# Improving a Minibinder Against a Prealbumin-like Fold Protein

The target is a prealbumin-like fold domain-containing protein from a Bacteroidota bacterium.

Target sequence: MKITFQLLAFFLLVAGPACSQKKMHKIKVSCIQPYCGGARPSPEMVADGEKIRAYVEKTVILVSEKGKVDSAKTDKDGNINKKLAIGTYKLFEPWRYYKKTQSGDAIKDFDKECLKTEWKKHFMEVTITKSTLTQKSDSPIILNCSWDAPCLLESIKVQRRPE

Starting binder sequence: MKELFEKIEKLLKELKKEYKEDEKIFEQLIKIVQDDDDDDDDEDKIQNIMHLLDYLLDKHPKKKEYRKKLKKVLKILEEKLEKLEEEEQ

This is the structural model for those sequences.
């Protein structure tokens, strides 16, 4: 019993004062914009659609590991400048977090099981320890053409594709 | 400040009722307004709300009446944010 009470008190003391300080952090967000014109892009147009660009003046959703939801807006250089406490954050495009479509079209035009998978995808994870920020970014945000939006049904893609 | 957030909450609840397609976003906005967490100061809350309202504007470029109501809430928040920044100088 003595050892059990001492361990319990020690756990309570260690876990009690977990104060988090928010400090300013800078997070670069990037995107690509595939070619969205007709069926015959030049090699230059294809290459332009593959360039990594700043994700400019767009809203991003931040979800902490405790489930707290924040938002930020990227600046003209694609940076989020935001006070963040120590912890891990998953960054989402708003359409994924709010369970919408990328193009803004009605859910009925999309494969719903595909959407359920896509909605869970964050584009970046950041970890903050003592004022140090580390990030895992698998790829830039892909700004799909509206006629090729993620999970769009094939029959709808054929109807909307520009000629 | 309490009076500002109460006014904003009322406006957000009216928007939530009227614009069901964005109900989840308005629920999040209302949660931000109601949050008494000491970790976020008033400027952080205002900026958080403004970023989501900006997203709604970007999402709805052609809905004139909806945009007008969103911009009204944004303007109230922008004016308050400016006053808070002036007081810190």
């Amino acid at each position: 019993m003595k050892i059990t009470f001492q361990l319990l008190a020690f756990f309570l003391l260690v876990a009690g004062p977990a104060c988090s300080q928010k400090k300013m952090h800078k997070i670069k967000v990037s995107c690509i914009q595939p070619y969205c014109g007709g069926a015959r892009p030049s090699p230059e147009m294809v290459a332009d659609g593959e360039k990594i660009r700043a994700y400019v003046e767009k809203t991003v959703i931040l979800v902490s590991e405790k489930g707290k939801v924040d938002s930020a807006k990227t600046d003209k250089d694609g940076n989020i400048n935001k006070k963040l406490a120590i912890g891990t954050y998953k960054l989402f495009e708003p359409w994924r977090y709010y369970k919408k479509t990328q193009s803004g079209d009605a859910i009925k035009d999309f494969d719903k099981e595909c959407l359920k998978t896509e909605w869970k995808k964050h584009f970046m994870e950041v970890t903050i320890t003592k004022s140090t920020l580390t990030q895992k970014s698998d790829s830039p945000i892909i700004l799909n053409c509206s006629w090729d939006a993620p999970c769009l049904l094939e029959s709808i893609k054929v109807q909307r594709r520009p000629e | 400040m309490k009076e500002l957030f109460e006014k904003i909450e009322k406006l957000l609840k009216e928007l939530k009722k009227e614009y069901k397609e964005d109900e989840k976003i308005f629920e999040q906005l209302i949660k931000i307004v109601q949050d008494d967490d000491d970790d976020d100061d008033d400027e952080d809350k205002i900026q958080n709300i403004m970023h989501l309202l900006d997203y709604l504007l970007d999402k709805h470029p052609k809905k004139k009446e909806y945009r007008k109501k969103l911009k009204k809430v944004l303007k109230i928040l922008e004016e308050k944010l400016e006053k808070l920044e002036e007081e810190e100088q």

Every structure and every effect on binding described here was computed with a structure prediction model that scores the interface; nothing was measured.

## Helix 2 beside V69 and Y98

For the binder carrying D22S and Q28D, association with the target was predicted to be favored over the best design so far, which at this point was the starting design. Q28 sits on the binder's helix 2, where it rested against the target's V69. D28 kept that contact and added both packing and a hydrogen bond to the target's Y98, while the binder's K24 also came to rest on Y98. The new polar contact may have helped. D22, in a loop, had only grazed the target's K100, and S22 made no steady contact. The two mutations were not separated, so neither can take the credit alone. Both were carried forward.

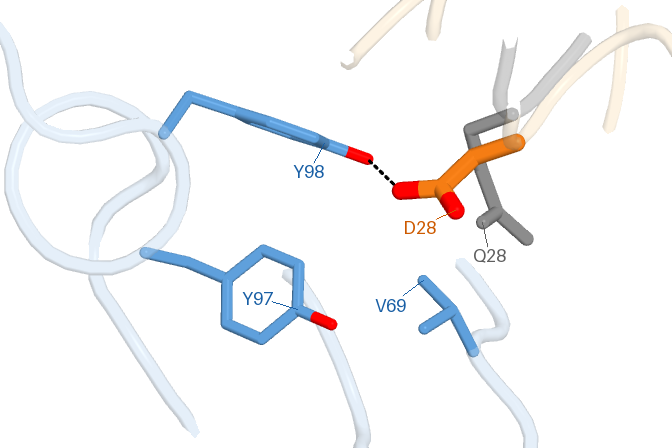
Close-up of Q28D, with the old side chain in gray, the new one in orange and the target's V69, Y97 and Y98 in blue. Here and below, any dashes link polar atoms that lie close in one sampled model; the discussion ignores those that don't recur across predictions.

Relative to the best design so far, D28H probably binds about the same, according to the model. H28 still packed against the target's V69 and Y98 and kept the hydrogen bond to Y98. Its side chain also hydrogen-bonded to the backbone of V69. Elsewhere, the binder's D35 and D37 lost their salt bridges with the target's K68, and D40 moved close to the target's D70, which has the same charge. The extra bond at position 28 may have been offset by those changes. D28 stayed in the best design so far.

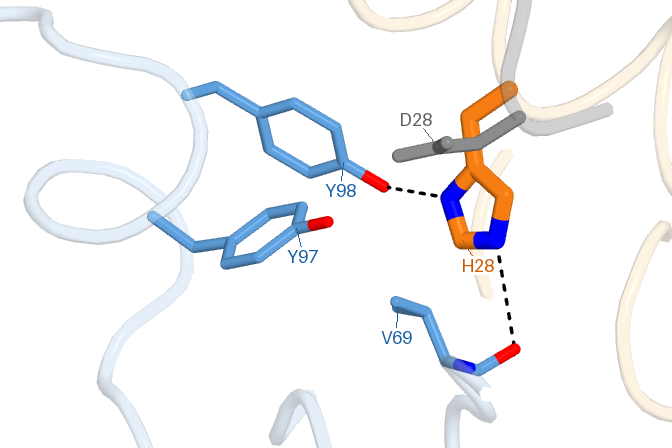
Close-up of D28H beside the target's V69, Y97 and Y98.

Predicted affinity annotation (D28P): a large decline from the best design so far. D28 had been touching V69 and Y98 on the target, but with P28 the model could not settle on a reliable placement of the binder, so there are no new contacts worth reading. Proline is a poor fit inside most helices because it lacks the backbone hydrogen that helices use for bonding, and that is a likely reason here. The mutation was dropped.

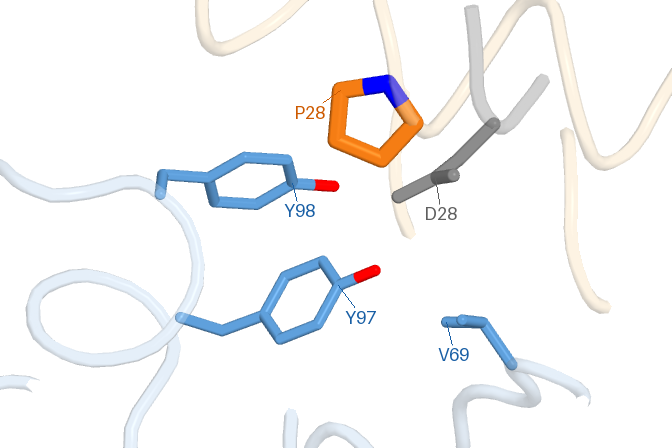
Close-up of D28P beside the target's V69, Y97 and Y98.

## Between helix 3 and helix 2

For the binder carrying N48H, association with the target was predicted to be disfavored relative to the best design so far. N48, on the binder's helix 3, was densely connected: its side chain hydrogen-bonded to the target's D70 and S71 and to the backbone of S71, and its own backbone also bonded to S71. H48 packed against D70 and S71 but made none of those hydrogen bonds. The binder's H51 gained one to S71, while D28 lost its packing on V69, L52 its packing on S71, and D35 its salt bridge with K68. Losing the hydrogen bonds of the small amide side chain probably cost more than the added ring returned. N48 was kept.

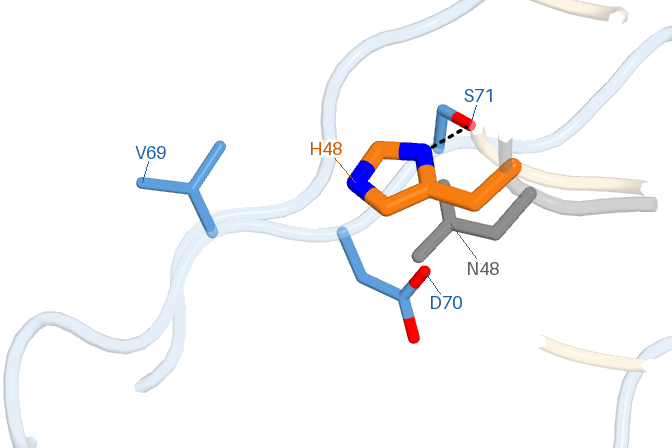
Close-up of N48H beside the target's V69, D70 and S71.

Relative to the best design so far, D28I probably binds far worse, by the model's estimate. This returned to helix 2, where D28 packed against the target's V69 and Y98 and hydrogen-bonded to Y98. With I28, the binder again had no trustworthy placement on the target. Isoleucine could in principle pack against V69, but its side chain cannot form a hydrogen bond to Y98, which may be part of the problem. The best design so far was unchanged.

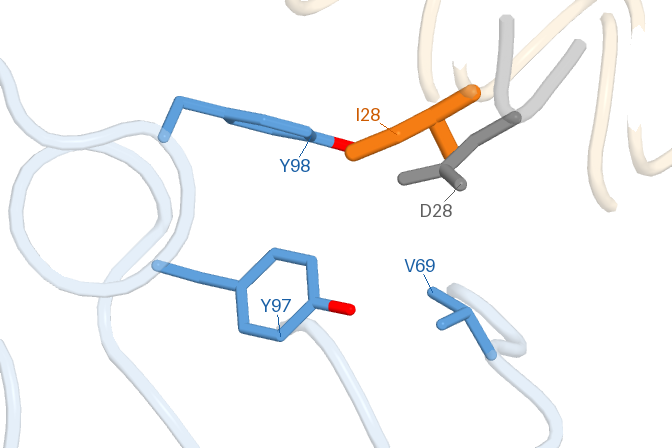
Close-up of D28I beside the target's V69, Y97 and Y98.

Predicted affinity annotation (D39Y with Y55D): a large decline from the best design so far. D39 lies in the binder's acidic loop and had made only marginal contact with the target's S20 and K22; Y39 instead formed a hydrogen bond to the target's D70. Y55, on helix 3, packed against T59 and P94 of the target, and D55 still touched both. The binder's D37 lost its salt bridge with K68, while the backbone of D38 gained a bond to K22. One plausible cause is that aspartate offers much less nonpolar surface than tyrosine beside P94, but the mutations were tried only together, so the blame cannot be assigned. Neither was kept.

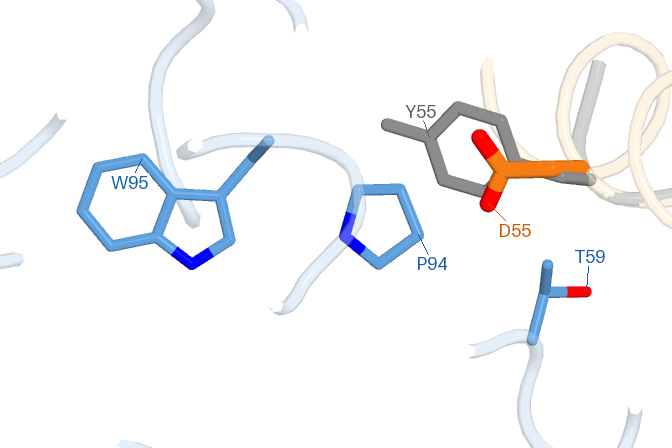
Close-up of Y55D beside the target's T59, P94 and W95.

For the binder carrying D28E, association with the target was predicted to be strongly disfavored relative to the best design so far. E28 has the same charge as D28 and is only slightly longer, yet it kept just the packing on V69 and lost both the packing and the hydrogen bond to Y98. The binder's K24 also came away from Y98. H51 gained a side-chain bond to the backbone of S71, and D40 drew near the like-charged D70. Because the charge was unchanged, side-chain length is the likelier culprit. D28 stayed.

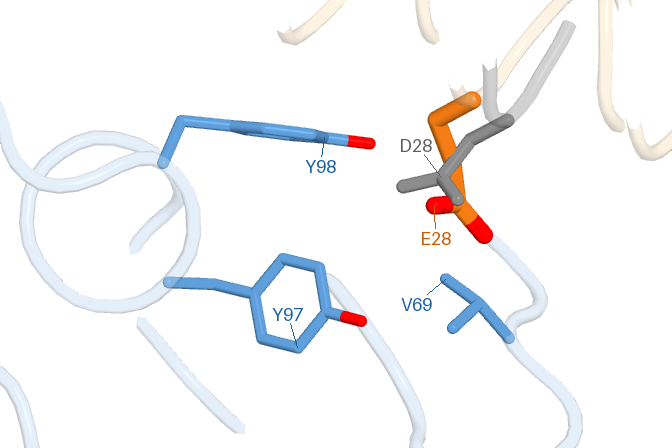
Close-up of D28E beside the target's V69, Y97 and Y98.

Relative to the best design so far, I25V probably binds better, in the model's view. Position 25 is on helix 2, and both I25 and V25 packed against the target's Y98. No other contact changed, so the contacts do not explain the gain. Valine is slightly smaller and equally nonpolar, so it may simply fit a little better beside the aromatic ring. V25 was carried forward into the best design so far.

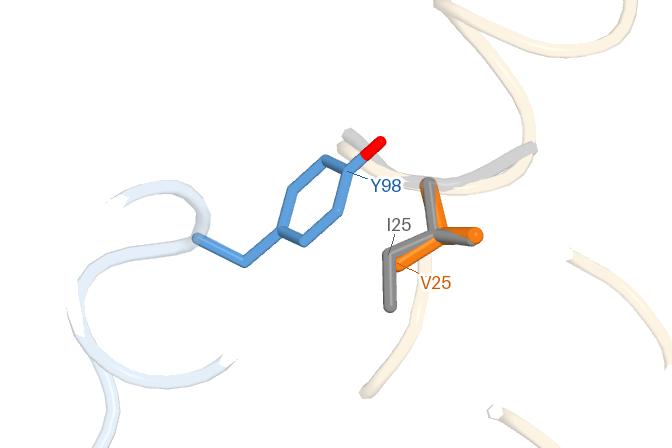
Close-up of I25V beside the target's Y98.

Predicted affinity annotation (D28H, now alongside V25): a decline from the best design so far. H28 made the same contacts as when it was tried with I25: packing on V69 and Y98, a hydrogen bond to Y98, and a side-chain bond to the backbone of V69. The losses were elsewhere on the binder. D35 gave up its salt bridge with K68, H51 its packing on S71, and L52 its packing on Y98. Those losses may outweigh the extra bond at position 28. The same mutation was thus predicted to be neutral in one background and harmful in another, and D28 was retained.

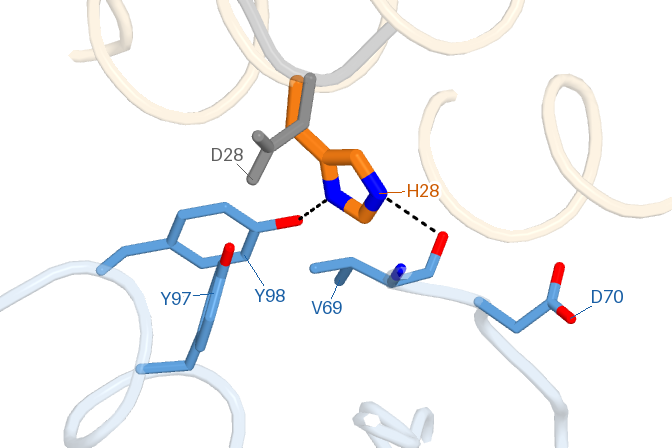
Close-up of D28H beside the target's V69, D70, Y97 and Y98.

## From K100 across to helix 3

For the binder carrying E21Y, association with the target was predicted to be on par with the best design so far. E21 is in a loop, and its backbone hydrogen-bonded to the target's K100. Y21 made the same backbone bond. Since that contact does not come from the side chain, it is reasonable that changing the side chain mattered little. E21 stayed in place.

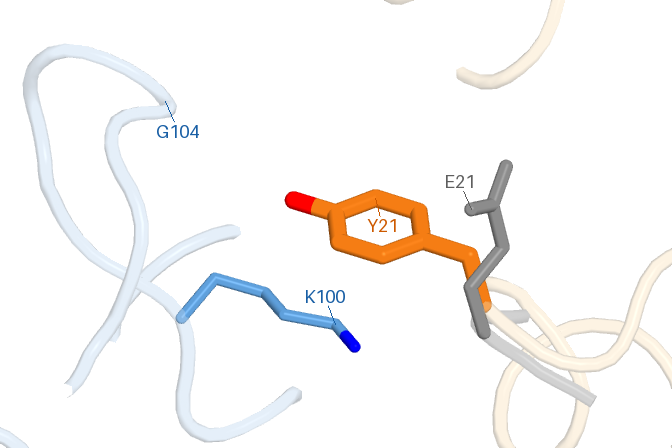
Close-up of E21Y beside the target's K100 and G104.

Relative to the best design so far, D54Y probably binds worse, the model suggests. D54, on helix 3, formed a salt bridge with the target's K73, whereas Y54 made no steady contact with the target. Tyrosine is neutral at ordinary pH and cannot replace that charge pairing, which probably accounts for the decline. D54 was kept.

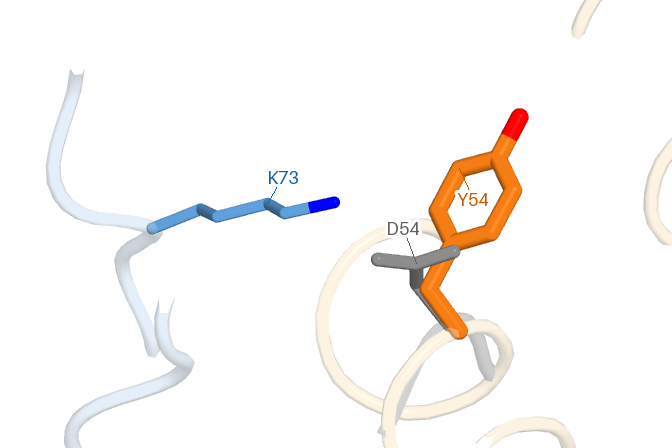
Close-up of D54Y beside the target's K73.

Predicted affinity annotation (D28H with Y55W): a decline from the best design so far. W55 touched more of the target than Y55 had, packing against W95 and Y98 as well as T59 and P94. H28 kept its hydrogen bond to Y98 and its side-chain bond to the backbone of V69, but no longer packed on Y98. The binder's H51 also lost its packing on S71, and D40 came close to D70. D28H had already been predicted to be harmful by itself in this background, so it may explain the result; Y55W was not tested alone. Neither mutation was carried forward.

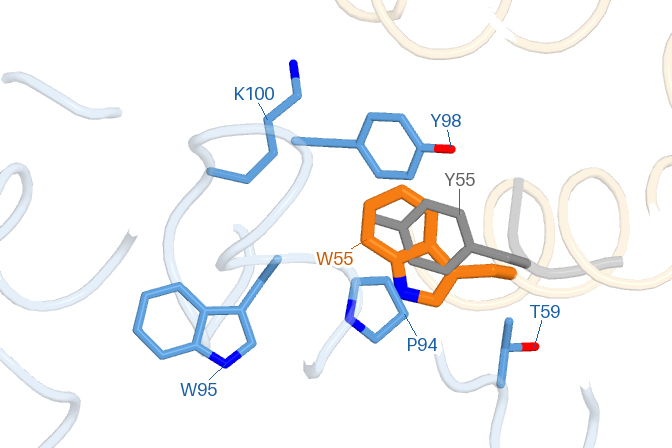
Close-up of Y55W beside the target's T59, P94, W95, Y98 and K100.

For the binder carrying D44E and N48H, association with the target was predicted to be strongly disfavored relative to the best design so far. On helix 3, D44 had scarcely met the target's K22 and K83, while E44 formed a salt bridge with K22. H48 kept hydrogen bonds to D70 and S71, including one from its own backbone, but lost the side-chain bond to the backbone of S71. Elsewhere, D28 lost its packing on V69, and the salt bridges from D35 to K68 and from D41 to K83 disappeared. K59 gained a side-chain bond to the backbone of Q102, and D40 neared D70. The new salt bridge probably could not make up for these losses, though the pair leaves each mutation's share unknown. D44 and N48 stayed.

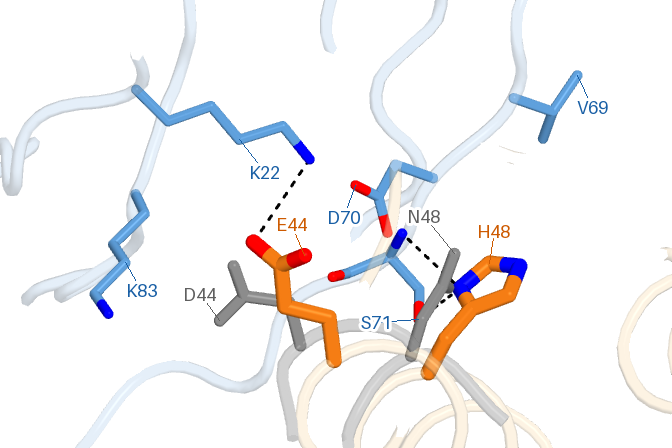
Close-up of N48H and D44E beside the target's K22, V69, D70, S71 and K83.

## The acidic loop, helix 2 and the far part of helix 3

Relative to the best design so far, D40Y probably binds about the same, as modelled. D40, in the binder's acidic loop, had salt bridges with the target's K22 and K68. Y40 lost both and packed against K68 instead. That packing, along with the nearby acidic residues that remained, may have compensated for the missing charge. D40 was left in place.

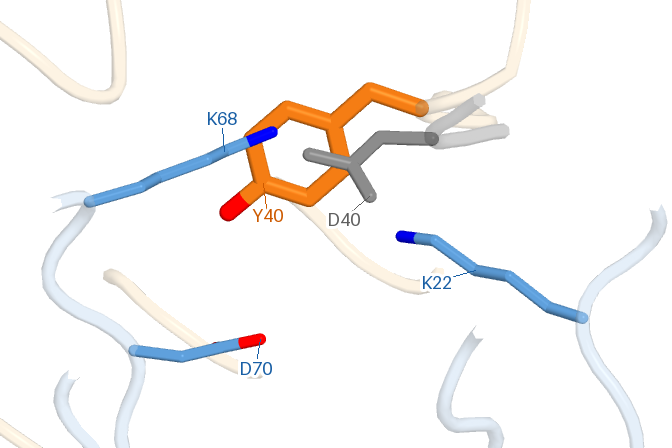
Close-up of D40Y beside the target's K22, K68 and D70.

Predicted affinity annotation (I32A): a large decline from the best design so far. I32, on helix 2, only brushed the target's V69, and A32 had no steady contact. The binder's L52 lost its packing on Y98, while Y55 gained some there. These contact changes look too small to explain the size of the drop. Alanine removes much of isoleucine's nonpolar bulk, so the mutation may have weakened the binder's own packing, but the contacts do not show this. I32 was kept.

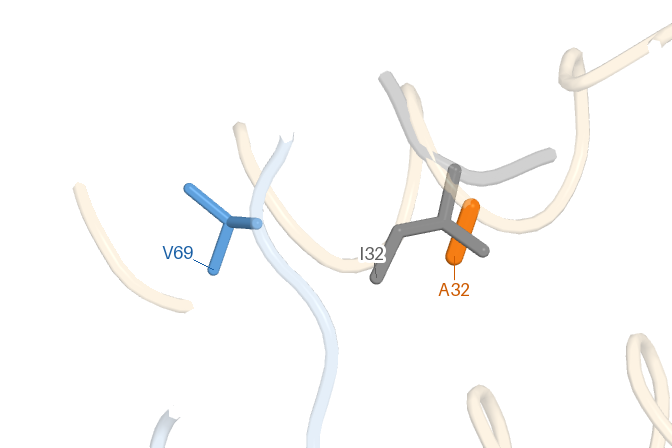
Close-up of I32A beside the target's V69.

For the binder carrying D28H and N48D, association with the target was predicted to be disfavored relative to the best design so far. N48's hydrogen bonds to D70 and S71 were gone; D48 sat near the like-charged D70 and formed a salt bridge with the target's K82. H28 kept its bonds to Y98 and the V69 backbone, but packed on V69 and D70 rather than Y98. H51 lost contact with S71 and A72, and L52 with Y98, while K24 and D39 gained packing on K99 and K22. Repulsion between D48 and D70 is a likely contributor, though D28H was already predicted to be harmful alone. Both mutations were dropped.

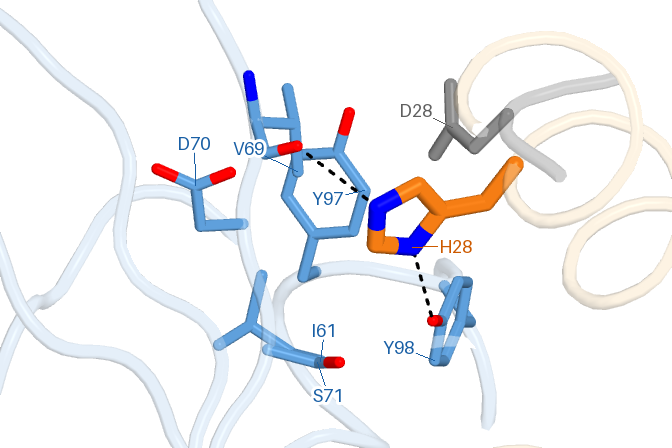
Close-up of D28H beside the target's I61, V69, D70, S71, Y97 and Y98.

Relative to the best design so far, K59Y probably binds better, the model indicates. K59, farther along helix 3, had been only loosely in touch with the target's K100. Y59 packed against K100 and G104, and its side chain hydrogen-bonded to the backbone of T101. Replacing a lysine that faced another lysine with a neutral aromatic residue plausibly removed some repulsion and added contact surface. Y59 was carried forward.

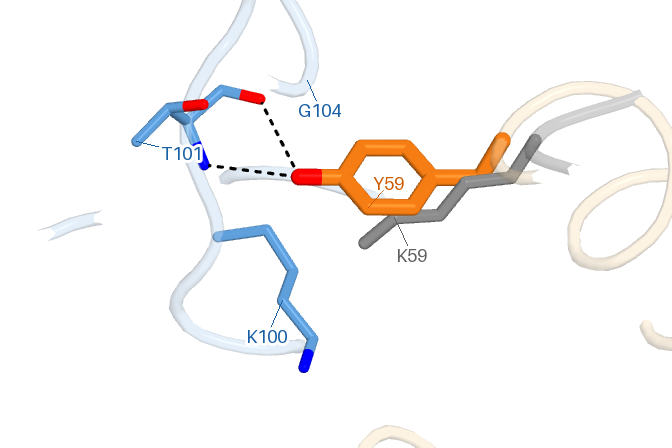
Close-up of K59Y beside the target's K100, T101 and G104.

Predicted affinity annotation (D41S): no clear departure from the best design so far. D41, in the acidic loop, had a salt bridge with the target's K83, and S41 made no steady contact. The lost pairing therefore seems to have contributed little, perhaps because it was exposed to water. D41 was retained.

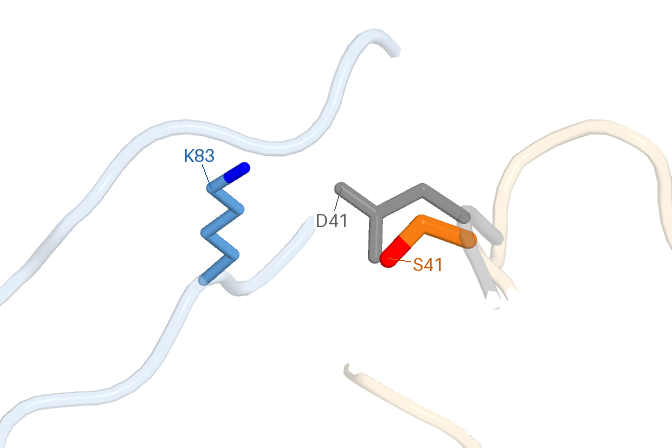
Close-up of D41S beside the target's K83.

## The complete interface

The overall best design carried D22S, I25V, Q28D and K59Y. It was predicted to bind far better than the starting design, with a confidently modelled interface.

Final binder sequence: MKELFEKIEKLLKELKKEYKESEKVFEDLIKIVQDDDDDDDDEDKIQNIMHLLDYLLDYHPKKKEYRKKLKKVLKILEEKLEKLEEEEQ

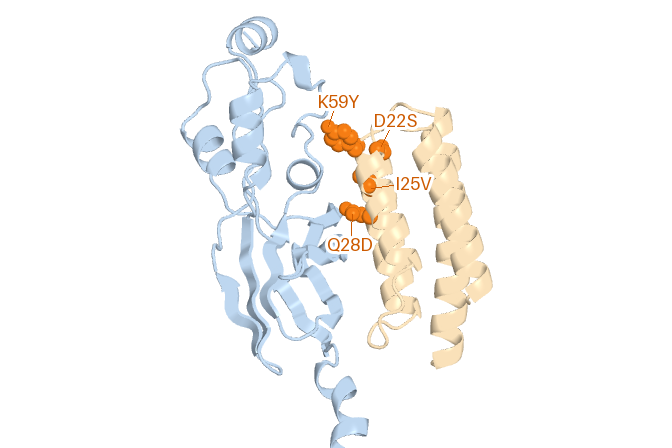
The whole final complex, with the target in pale blue, the binder in pale orange and the side chains that differ from the start as orange spheres.

## What this target wants from a binder

The predictions favor a short, polar side chain at position 28, one that can meet V69 and hydrogen-bond to Y98. Aspartate did best there. Histidine was neutral in one background and harmful in another, while glutamate, isoleucine and proline were all strongly disfavored. Next to it, valine at position 25 was favored over isoleucine against Y98. I32 is worth keeping despite its slight contact with the target.

On helix 3, N48 suits the D70 and S71 edge because it is small, neutral and able to make several hydrogen bonds. Histidine was worse there alone, and aspartate, which brings a negative charge toward D70, fared badly in combination with D28H. D54 is best left acidic to pair with K73. Y55 remains the safest choice beside T59 and P94, but its replacements were tested only alongside other mutations. At position 59, an aromatic residue that can also hydrogen-bond was favored over lysine near K100, T101 and G104.

The target's lysines make an acidic loop a sensible match, but its charges were not equally important: D40 and D41 could each be replaced with little predicted change. Position 21 was similarly tolerant, since its contact comes from the backbone. The things to avoid are proline within helix 2, extra negative charge beside D70, positive charge facing K100, and any trade of N48's hydrogen bonds for bulk.